An antibody against sulfurtransferase TusB

The antibody Fv considered here covers a surface of sulfurtransferase TusB built from helices and neighbouring loops, where hydrophobic side chains lie among glutamines and charged residues. All structures and binding outcomes that follow are computed estimates, and none has been measured.

Target sequence: MMNKSLYLLQSSFSATPAALEKLAQVYGPEDSVVLMGESVLQFQQPFLQRLDRIYVLDTDAEILAGQTSEHMQIISYAEFADLCLNYSRCIRLN

Starting antibody: VH: QVQLVQSGAEVKKPGASVKVSCKASGYTITDYAINWMRQAPGQGLEWMGWIYLVIGKITYADKFQGRVTFTLDTSISTAYMELSRLRSDDTAVYYCARDNPLVGALQYWGQGTLVTVSS VL: DVVMTQSPLSLPVTLGQPASISCRSSQSLLQLLGYNYLHWYLQKPGQSPQLLIYLASNRASGVPDRFSGSGSGTDFTLKISRVEAEDVGVYYCMQTINARSTFGQGTKLEIK

Folding the sequences together gives this model.
Amino acid sequence: MMNKSLYLLQSSFSATPAALEKLAQVYGPEDSVVLMGESVLQFQQPFLQRLDRIYVLDTDAEILAGQTSEHMQIISYAEFADLCLNYSRCIRLN
Amino acid sequence: QVQLVQSGAEVKKPGASVKVSCKASGYTITDYAINWMRQAPGQGLEWMGWIYLVIGKITYADKFQGRVTFTLDTSISTAYMELSRLRSDDTAVYYCARDNPLVGALQYWGQGTLVTVSS
Amino acid sequence: DVVMTQSPLSLPVTLGQPASISCRSSQSLLQLLGYNYLHWYLQKPGQSPQLLIYLASNRASGVPDRFSGSGSGTDFTLKISRVEAEDVGVYYCMQTINARSTFGQGTKLEIK
């Protein structure tokens, strides 16, 4: 049984680059990431652009001013809860 | 102290395959993407793709899709690029380079490997 | 793919004079947070390329301050304030706005 992690990236605008550096150090092939809060502004950052899928809460997507990408899946809070059930653990990165 | 050291020059006939190695030292090879580029004589740099095992993904430039394969052997910290069905216009210097995953810039480059394809 | 277009392709320069190289992209390289994902490299004769400038305007470690990068969106410039003999080579811009990087054609700088 494979252990896989769902990373919750929720950092202030200025702290998000450091949080992404930590994510790049711990991320594994079956893991996923949810961008929350101001961290959504980093969705085009090269590490995130290389992933097959990133998740963004619908309430947080509003600050993107309509910018999206094909690999970005906007999810409701209910869908986020369901997503968490599919992972061995959910880990918040600041 | 980060170094990328590539295998030596190769001479191949059309239709053959070539496998270029890129040995990494000074870091853990799985933690960063390894990009491959080539440069035909007198021509510019051409990006061929990357391999990045942290995210379990390989990406090939469209031009090389179906002919190129990237692999890693983590036990010896070595990346490989294999190009099949060689043609004379595949004659080039092939480079590996490590990028910064947050920026994408290629700070560390191998010394290059000349592959000559001639009949 | 994002097409990167450099000009000029050949740049003869007198020692001690300034030089300027243009790079234009077919798509904006500017992210929402103000970063431009455009990088510059120098390939000296017989050598591997070396990184000069990252994110449009940041000098890589060890790069002399006579090199500077500017621009935003689709138009970028590399400037050398006073060309030295060691600056001879081919300059490339490269974009990393997405997972499929591309290079410009290169600009060959020569001392005339």

Numbering is sequential along each chain and follows no antibody scheme. At the start, heavy-chain CDR-H2 covers target Tyr27, Phe47 and Arg50 through Asp52, while CDR-H3 reaches Leu20, Glu21, Gln45, Phe47 and Arg50. Light-chain CDR-L1 meets target Phe13 and the stretch from Leu41 to Pro46, and CDR-L3 borders Arg50. Each design is made from the running best and compared with it, and only a design that improves on it passes its replacements on.

What does heavy-chain L102W with light-chain Y37F do to the starting antibody? It brings a predicted loss. Heavy-chain Leu102 lies against target Leu20, Glu21 and Gln45, and light-chain Tyr37 against target Pro46. One replacement adds bulk and the other removes a hydroxyl, but the new complex is too uncertain to show which matters.

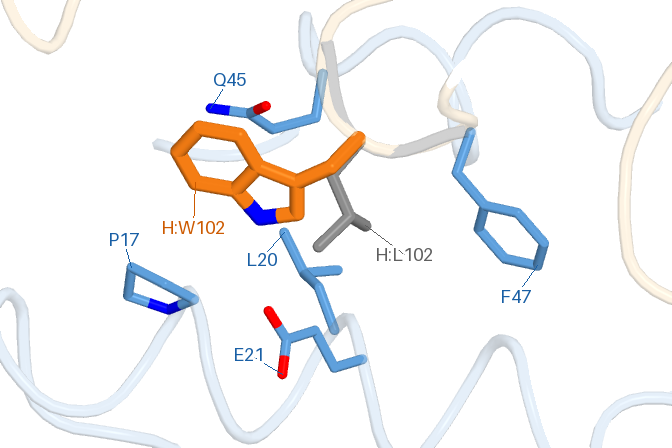
Heavy-chain L102W beside target Leu20, Glu21 and Gln45, with the old side chain gray, the new one orange and target residues blue. Here and below, any dashes link polar atoms that lie close in one sampled model; the text follows the consensus of the predictions, so the two can differ.

How does heavy-chain D99L+G104Y fare? It is computed to be unfavorable. In CDR-H3, Asp99 forms a salt bridge with target Arg50, and Gly104 grazes target Pro46. No reliable placement emerges for this design, though leucine cannot pair with a charge, and tyrosine may need more room than glycine leaves.

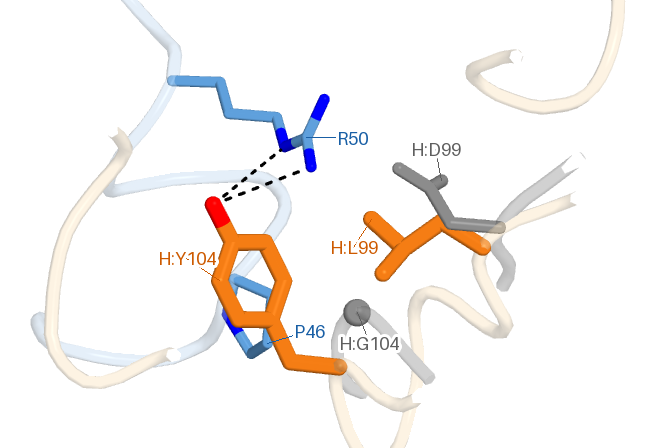
Heavy-chain D99L+G104Y with target Pro46 and Arg50.

What about heavy-chain W50Q+V54L+K57Y, all in CDR-H2? The result is a predicted loss. Heavy-chain Trp50 rests on target Arg50 and heavy-chain Val54 on target Tyr27, while heavy-chain Lys57 hydrogen-bonds to the Arg50 backbone and pairs with target Asp52. Giving up a broad ring and a positive charge may be costly, but the new contacts cannot be established.

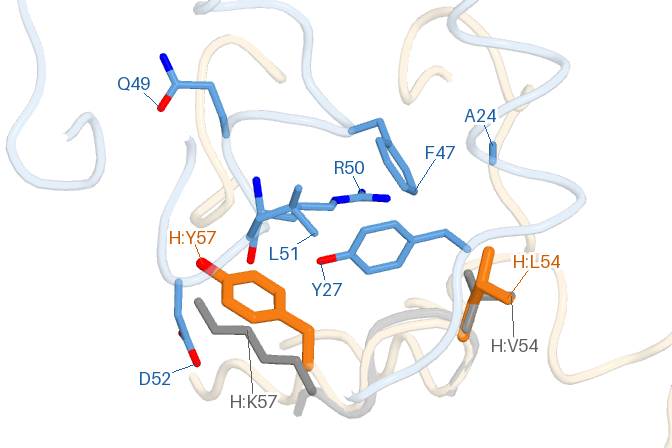
Heavy-chain V54L+K57Y, laid onto the earlier design's pose, near target Tyr27, Arg50 and Asp52.

Does light-chain Q31L+A99L help or hurt? This design is computed to be unfavorable. Light-chain Gln31 hydrogen-bonds to the backbone of target Gln44, which a leucine side chain cannot do, and light-chain Ala99 sits against target Arg50, where leucine might crowd. Without a dependable model, both explanations remain inferences.

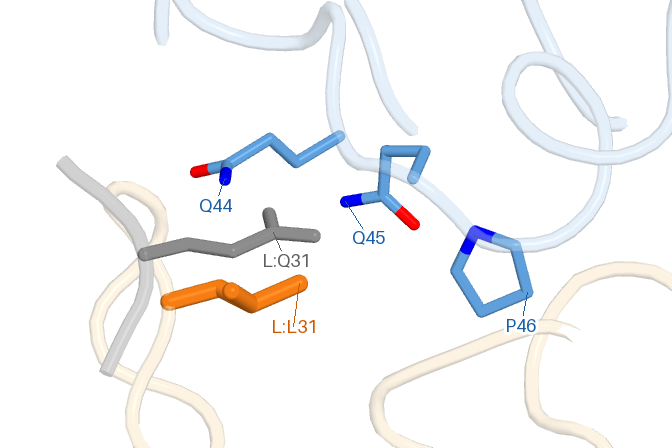
Light-chain Q31L beside target Gln44, Gln45 and Pro46.

What follows from heavy-chain W50D with light-chain L33M? A predicted loss follows, so the starting antibody remains the running best. Aspartate removes the ring that covers target Arg50, and methionine alters the side chain touching target Phe13, Leu41 and Gln42. An acid near arginine sounds attractive, but the pose is unresolved and offers no evidence that they pair.

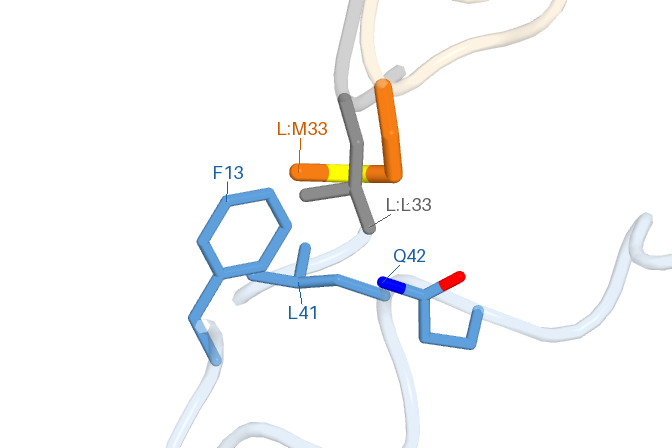
Light-chain L33M with target Phe13, Leu41 and Gln42.

How does heavy-chain V54Q with light-chain N98K compare? It gives a predicted gain and becomes the running best. Where valine simply leans on target Tyr27, heavy-chain Gln54 hydrogen-bonds to the backbone of target Ala24, Gln25 and Tyr27. An amide suits the exposed backbone at a helix end, a plausible source of the gain, although the two replacements are not separated. Light-chain position 98 has no lasting target contact in either form, and light-chain Gln31 shifts its hydrogen bond from target Gln44 to Gln42.

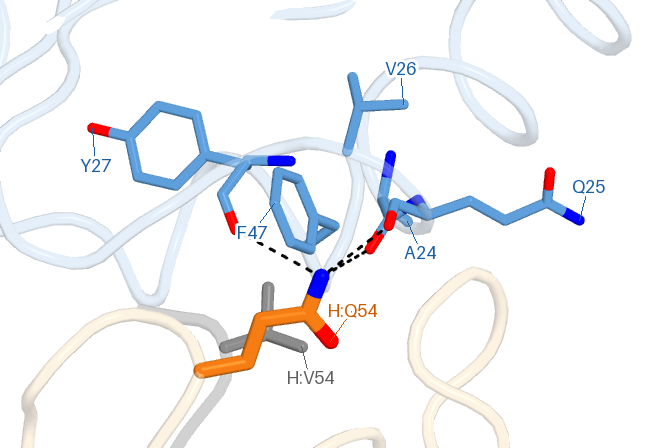
Heavy-chain V54Q beside target Ala24, Gln25 and Tyr27.

What happens with heavy-chain Y52E+G104D and light-chain L32W? The predicted loss is large. Heavy-chain Tyr52 presses on target Phe47 and Arg50, heavy-chain Gly104 skims target Pro46 and Arg50, and light-chain Leu32 meets target Leu41 and Gln67. The design cannot be placed with confidence, but removing an aromatic contact and putting acids near hydrophobic surface could both contribute.

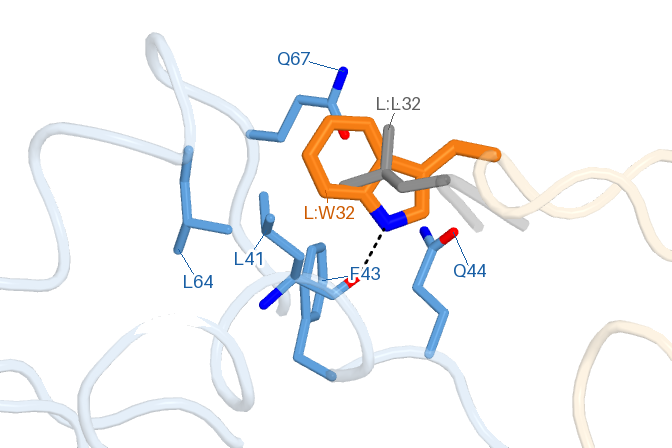
Light-chain L32W among target Leu41, Leu64 and Gln67.

Where does light-chain L32Y+L33I land? It is computed to be roughly neutral and is not kept. Light-chain Tyr32 retains the contacts with target Leu41 and Gln67 and adds hydrogen bonds to Gln44 and the Ile63 backbone. Light-chain Ile33 touches target Phe13 and Leu41 just as leucine does. Extra hydrogen bonds need not improve a design.

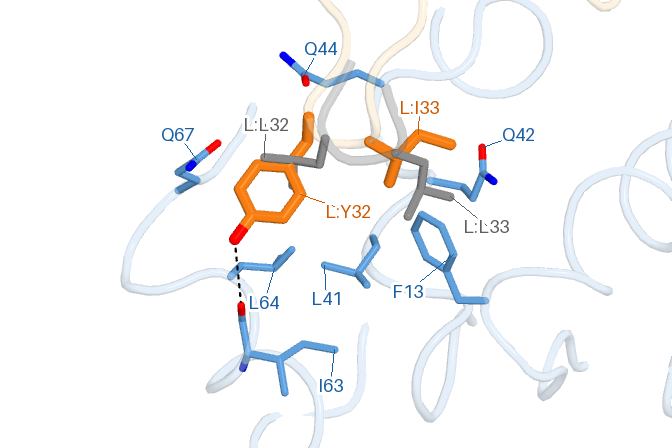
Light-chain L32Y+L33I with target Phe13, Leu41, Gln44, Ile63 and Gln67.

And heavy-chain K57R+V103T? This pair is computed to be favorable, and both replacements carry forward. Heavy-chain Arg57 gives up lysine's salt bridge to target Asp52 but still lies against it, and now hydrogen-bonds to the backbone of target Leu51 as well as Arg50. Its broad guanidinium group may suit these neighbouring carbonyls. Heavy-chain Thr103, like the valine before it, only brushes the target, though it may share the credit.

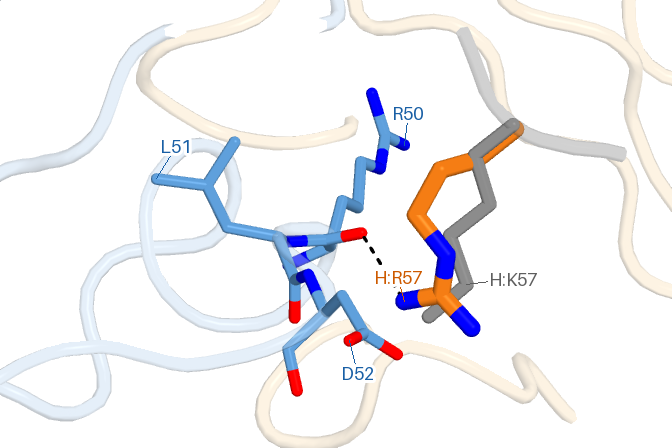
Heavy-chain K57R beside target Arg50, Leu51 and Asp52.

What comes of heavy-chain R57K+L102H with light-chain L32F? The outcome is a predicted loss. Heavy-chain Lys57 recovers the salt bridge to target Asp52 and drops the bond to Leu51. Heavy-chain His102 keeps leucine's contacts with target Leu20, Glu21 and Gln45, and light-chain Phe32 keeps those with target Leu41, Leu64 and Gln67. Such similar contacts leave the loss largely unexplained.

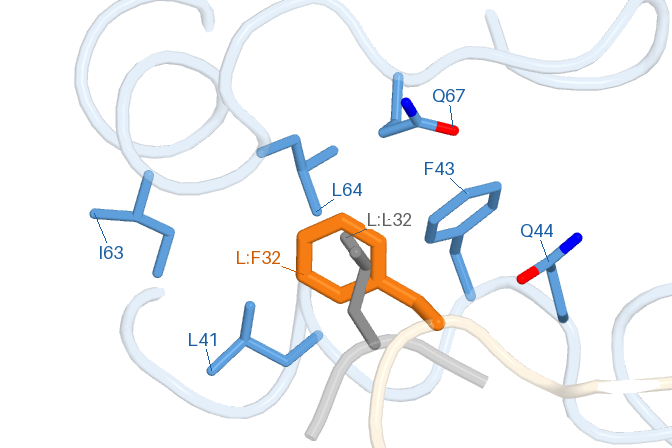
Light-chain L32F among target Leu41, Leu64 and Gln67.

How do heavy-chain L102Y and light-chain A99E do together? They are computed to be unfavorable. Heavy-chain Tyr102 stays on target Leu20 and Glu21 but trades a hydrogen bond with Gln45 for one with the Glu21 backbone. Light-chain Glu99, like alanine, hardly reaches target Gln49 and Arg50, so its charge may go unrewarded. Contacts also shift elsewhere, which blurs the cause.

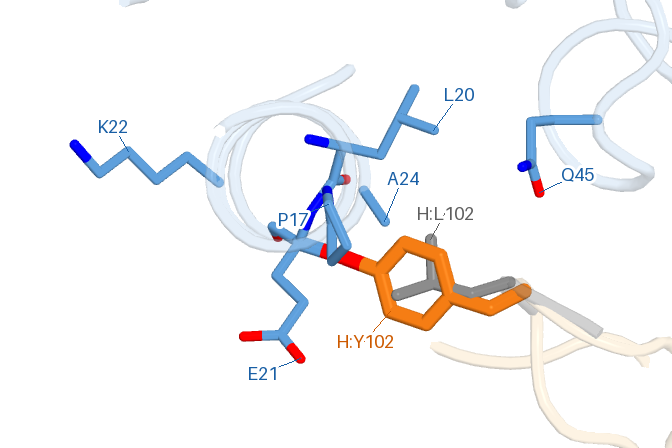
Heavy-chain L102Y near target Leu20, Glu21 and Gln45.

What should we expect from heavy-chain R57K with light-chain L33N+I97Y? A predicted gain makes this the running best. Light-chain Leu33, by now only loosely touching target Phe13 and Leu41, gives way to an asparagine that hydrogen-bonds to target Gln42. Light-chain position 97 exchanges contact with target Gln44 for a hydrogen bond from its own backbone to target Gln49. Heavy-chain Lys57 again swaps the bond to target Leu51 for the Asp52 salt bridge. Since R57K appears in both a gain and a loss, its accompanying replacements probably decide the outcome.

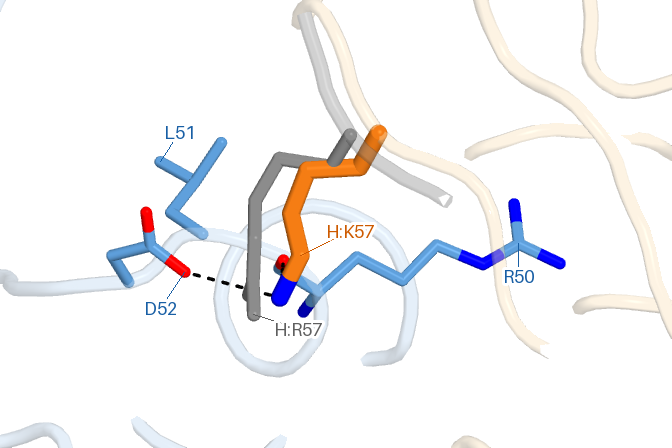
Heavy-chain R57K with target Arg50, Leu51 and Asp52.

What is the effect of heavy-chain D99P with light-chain Y37W? It is computed to be strongly unfavorable. Proline removes the salt bridge to target Arg50 and may distort CDR-H3, while tryptophan enlarges a ring that fits against target Gln45 and Pro46. No trustworthy structure is available to separate these possibilities.

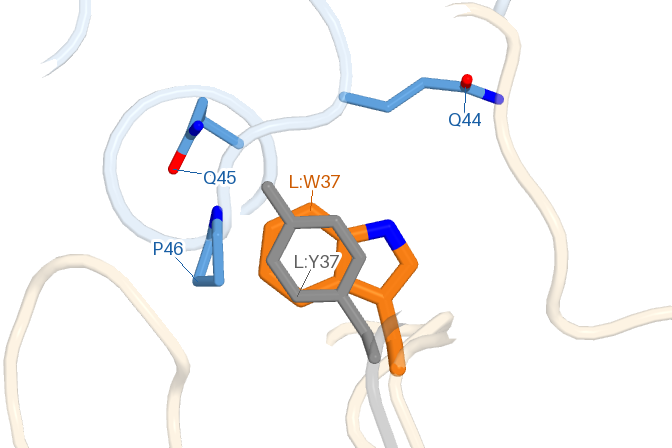
Light-chain Y37W beside target Gln44, Gln45 and Pro46.

How does heavy-chain L102F with light-chain L32G turn out? It shows a large predicted loss. Heavy-chain Phe102 keeps target Leu20 and Glu21, leaves Pro17, and reaches Ala24, Gln45 and Phe47, yet neighbouring heavy-chain Pro101 stops packing against Ala24 and Phe47. Light-chain Gly32 gives up leucine's hold on target Leu64 and Gln67 and scarcely meets Leu41. Uncovering that patch may be costly, as may disturbing CDR-H3.

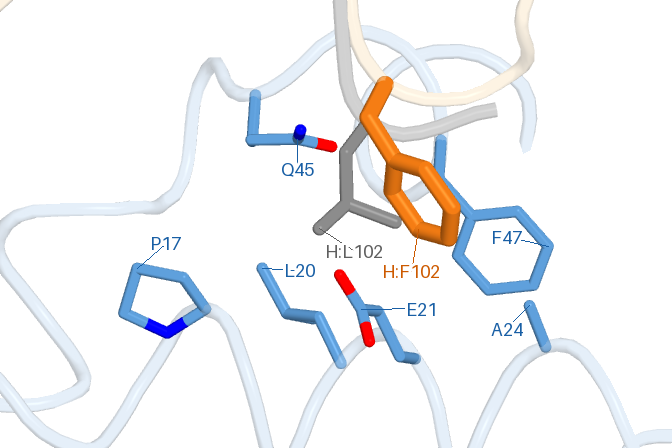
Heavy-chain L102F among target Leu20, Glu21, Ala24, Gln45 and Phe47.

What about heavy-chain K57R with light-chain T96E? This design is computed to be favorable and becomes the running best. In CDR-L3, threonine only grazes target Pro46, whereas Glu96 settles against it and forms a salt bridge with target Arg50. That arginine now has an acidic partner from each antibody chain, a likely contribution. Heavy-chain Arg57 also regains the bond to the target Leu51 backbone in place of the Asp52 salt bridge, so the credit cannot be divided.

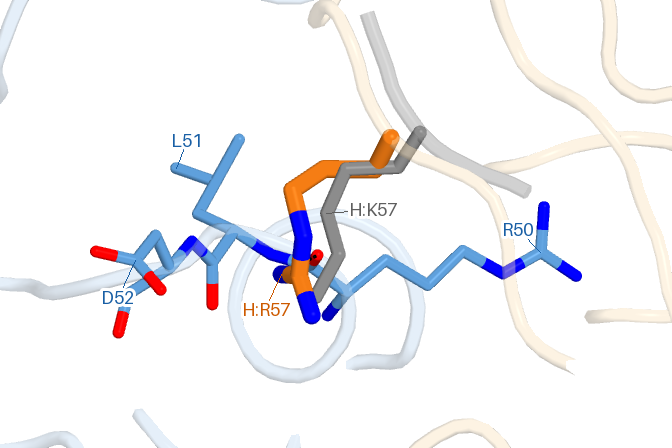
Heavy-chain K57R near target Arg50, Leu51 and Asp52.

Which way does heavy-chain G56L+D99W go? It gives a predicted loss and is set aside. Heavy-chain Leu56 makes fuller contact with target Pro29 than glycine does, and heavy-chain Trp99 spreads over target Pro46, Phe47 and Arg50. However, the aspartate's salt bridge disappears, and light-chain Glu96 no longer rests on Pro46. The added packing seems a poor substitute for the charge pair.

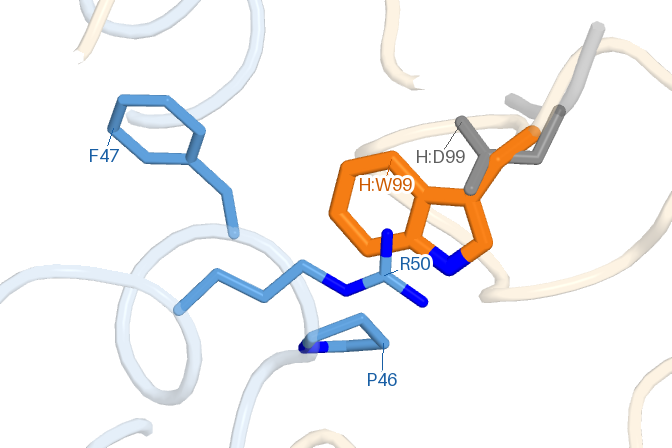
Heavy-chain D99W with target Pro46, Phe47 and Arg50.

The best design overall carries heavy-chain V54Q+K57R+V103T and light-chain L33N+T96E+I97Y+N98K. It shows a large predicted gain over the start, and its interface is modelled with confidence.

Its sequence: VH: QVQLVQSGAEVKKPGASVKVSCKASGYTITDYAINWMRQAPGQGLEWMGWIYLQIGRITYADKFQGRVTFTLDTSISTAYMELSRLRSDDTAVYYCARDNPLTGALQYWGQGTLVTVSS VL: DVVMTQSPLSLPVTLGQPASISCRSSQSLLQLNGYNYLHWYLQKPGQSPQLLIYLASNRASGVPDRFSGSGSGTDFTLKISRVEAEDVGVYYCMQEYKARSTFGQGTKLEIK

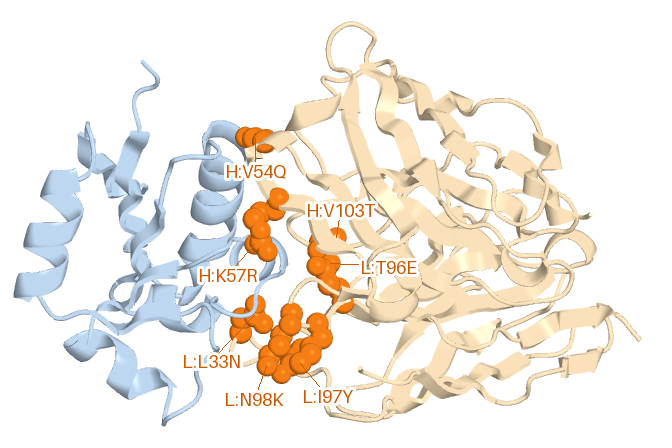
The whole final complex, with the target pale blue, the antibody pale orange and the side chains that differ from the start as orange spheres.

What, then, does TusB want from a binder? The predictions favor surrounding target Arg50 with acids at heavy-chain 99 and light-chain 96 and aromatic rings at heavy-chain 50 and 52, with heavy-chain Ile55 on the adjacent hydrophobic surface and heavy-chain Pro101 bonded to the backbone of target Phe47. They favor hydrogen-bond donors facing target backbone: glutamine at heavy-chain 54, and arginine or lysine at 57. On the light chain, amides at 31 and 33 suit target Gln44 and Gln42, leucine at 32 covers target Phe43 and Leu64, and tyrosine at 37 rests on target Pro46.

The predictions disfavor designs that remove heavy-chain Asp99, Trp50 or Tyr52, enlarge heavy-chain Gly104, put a ring in place of heavy-chain Leu102, replace light-chain Tyr37 or shrink light-chain Leu32 to glycine. Because every replacement here comes with others, each of these preferences is an inference from combinations.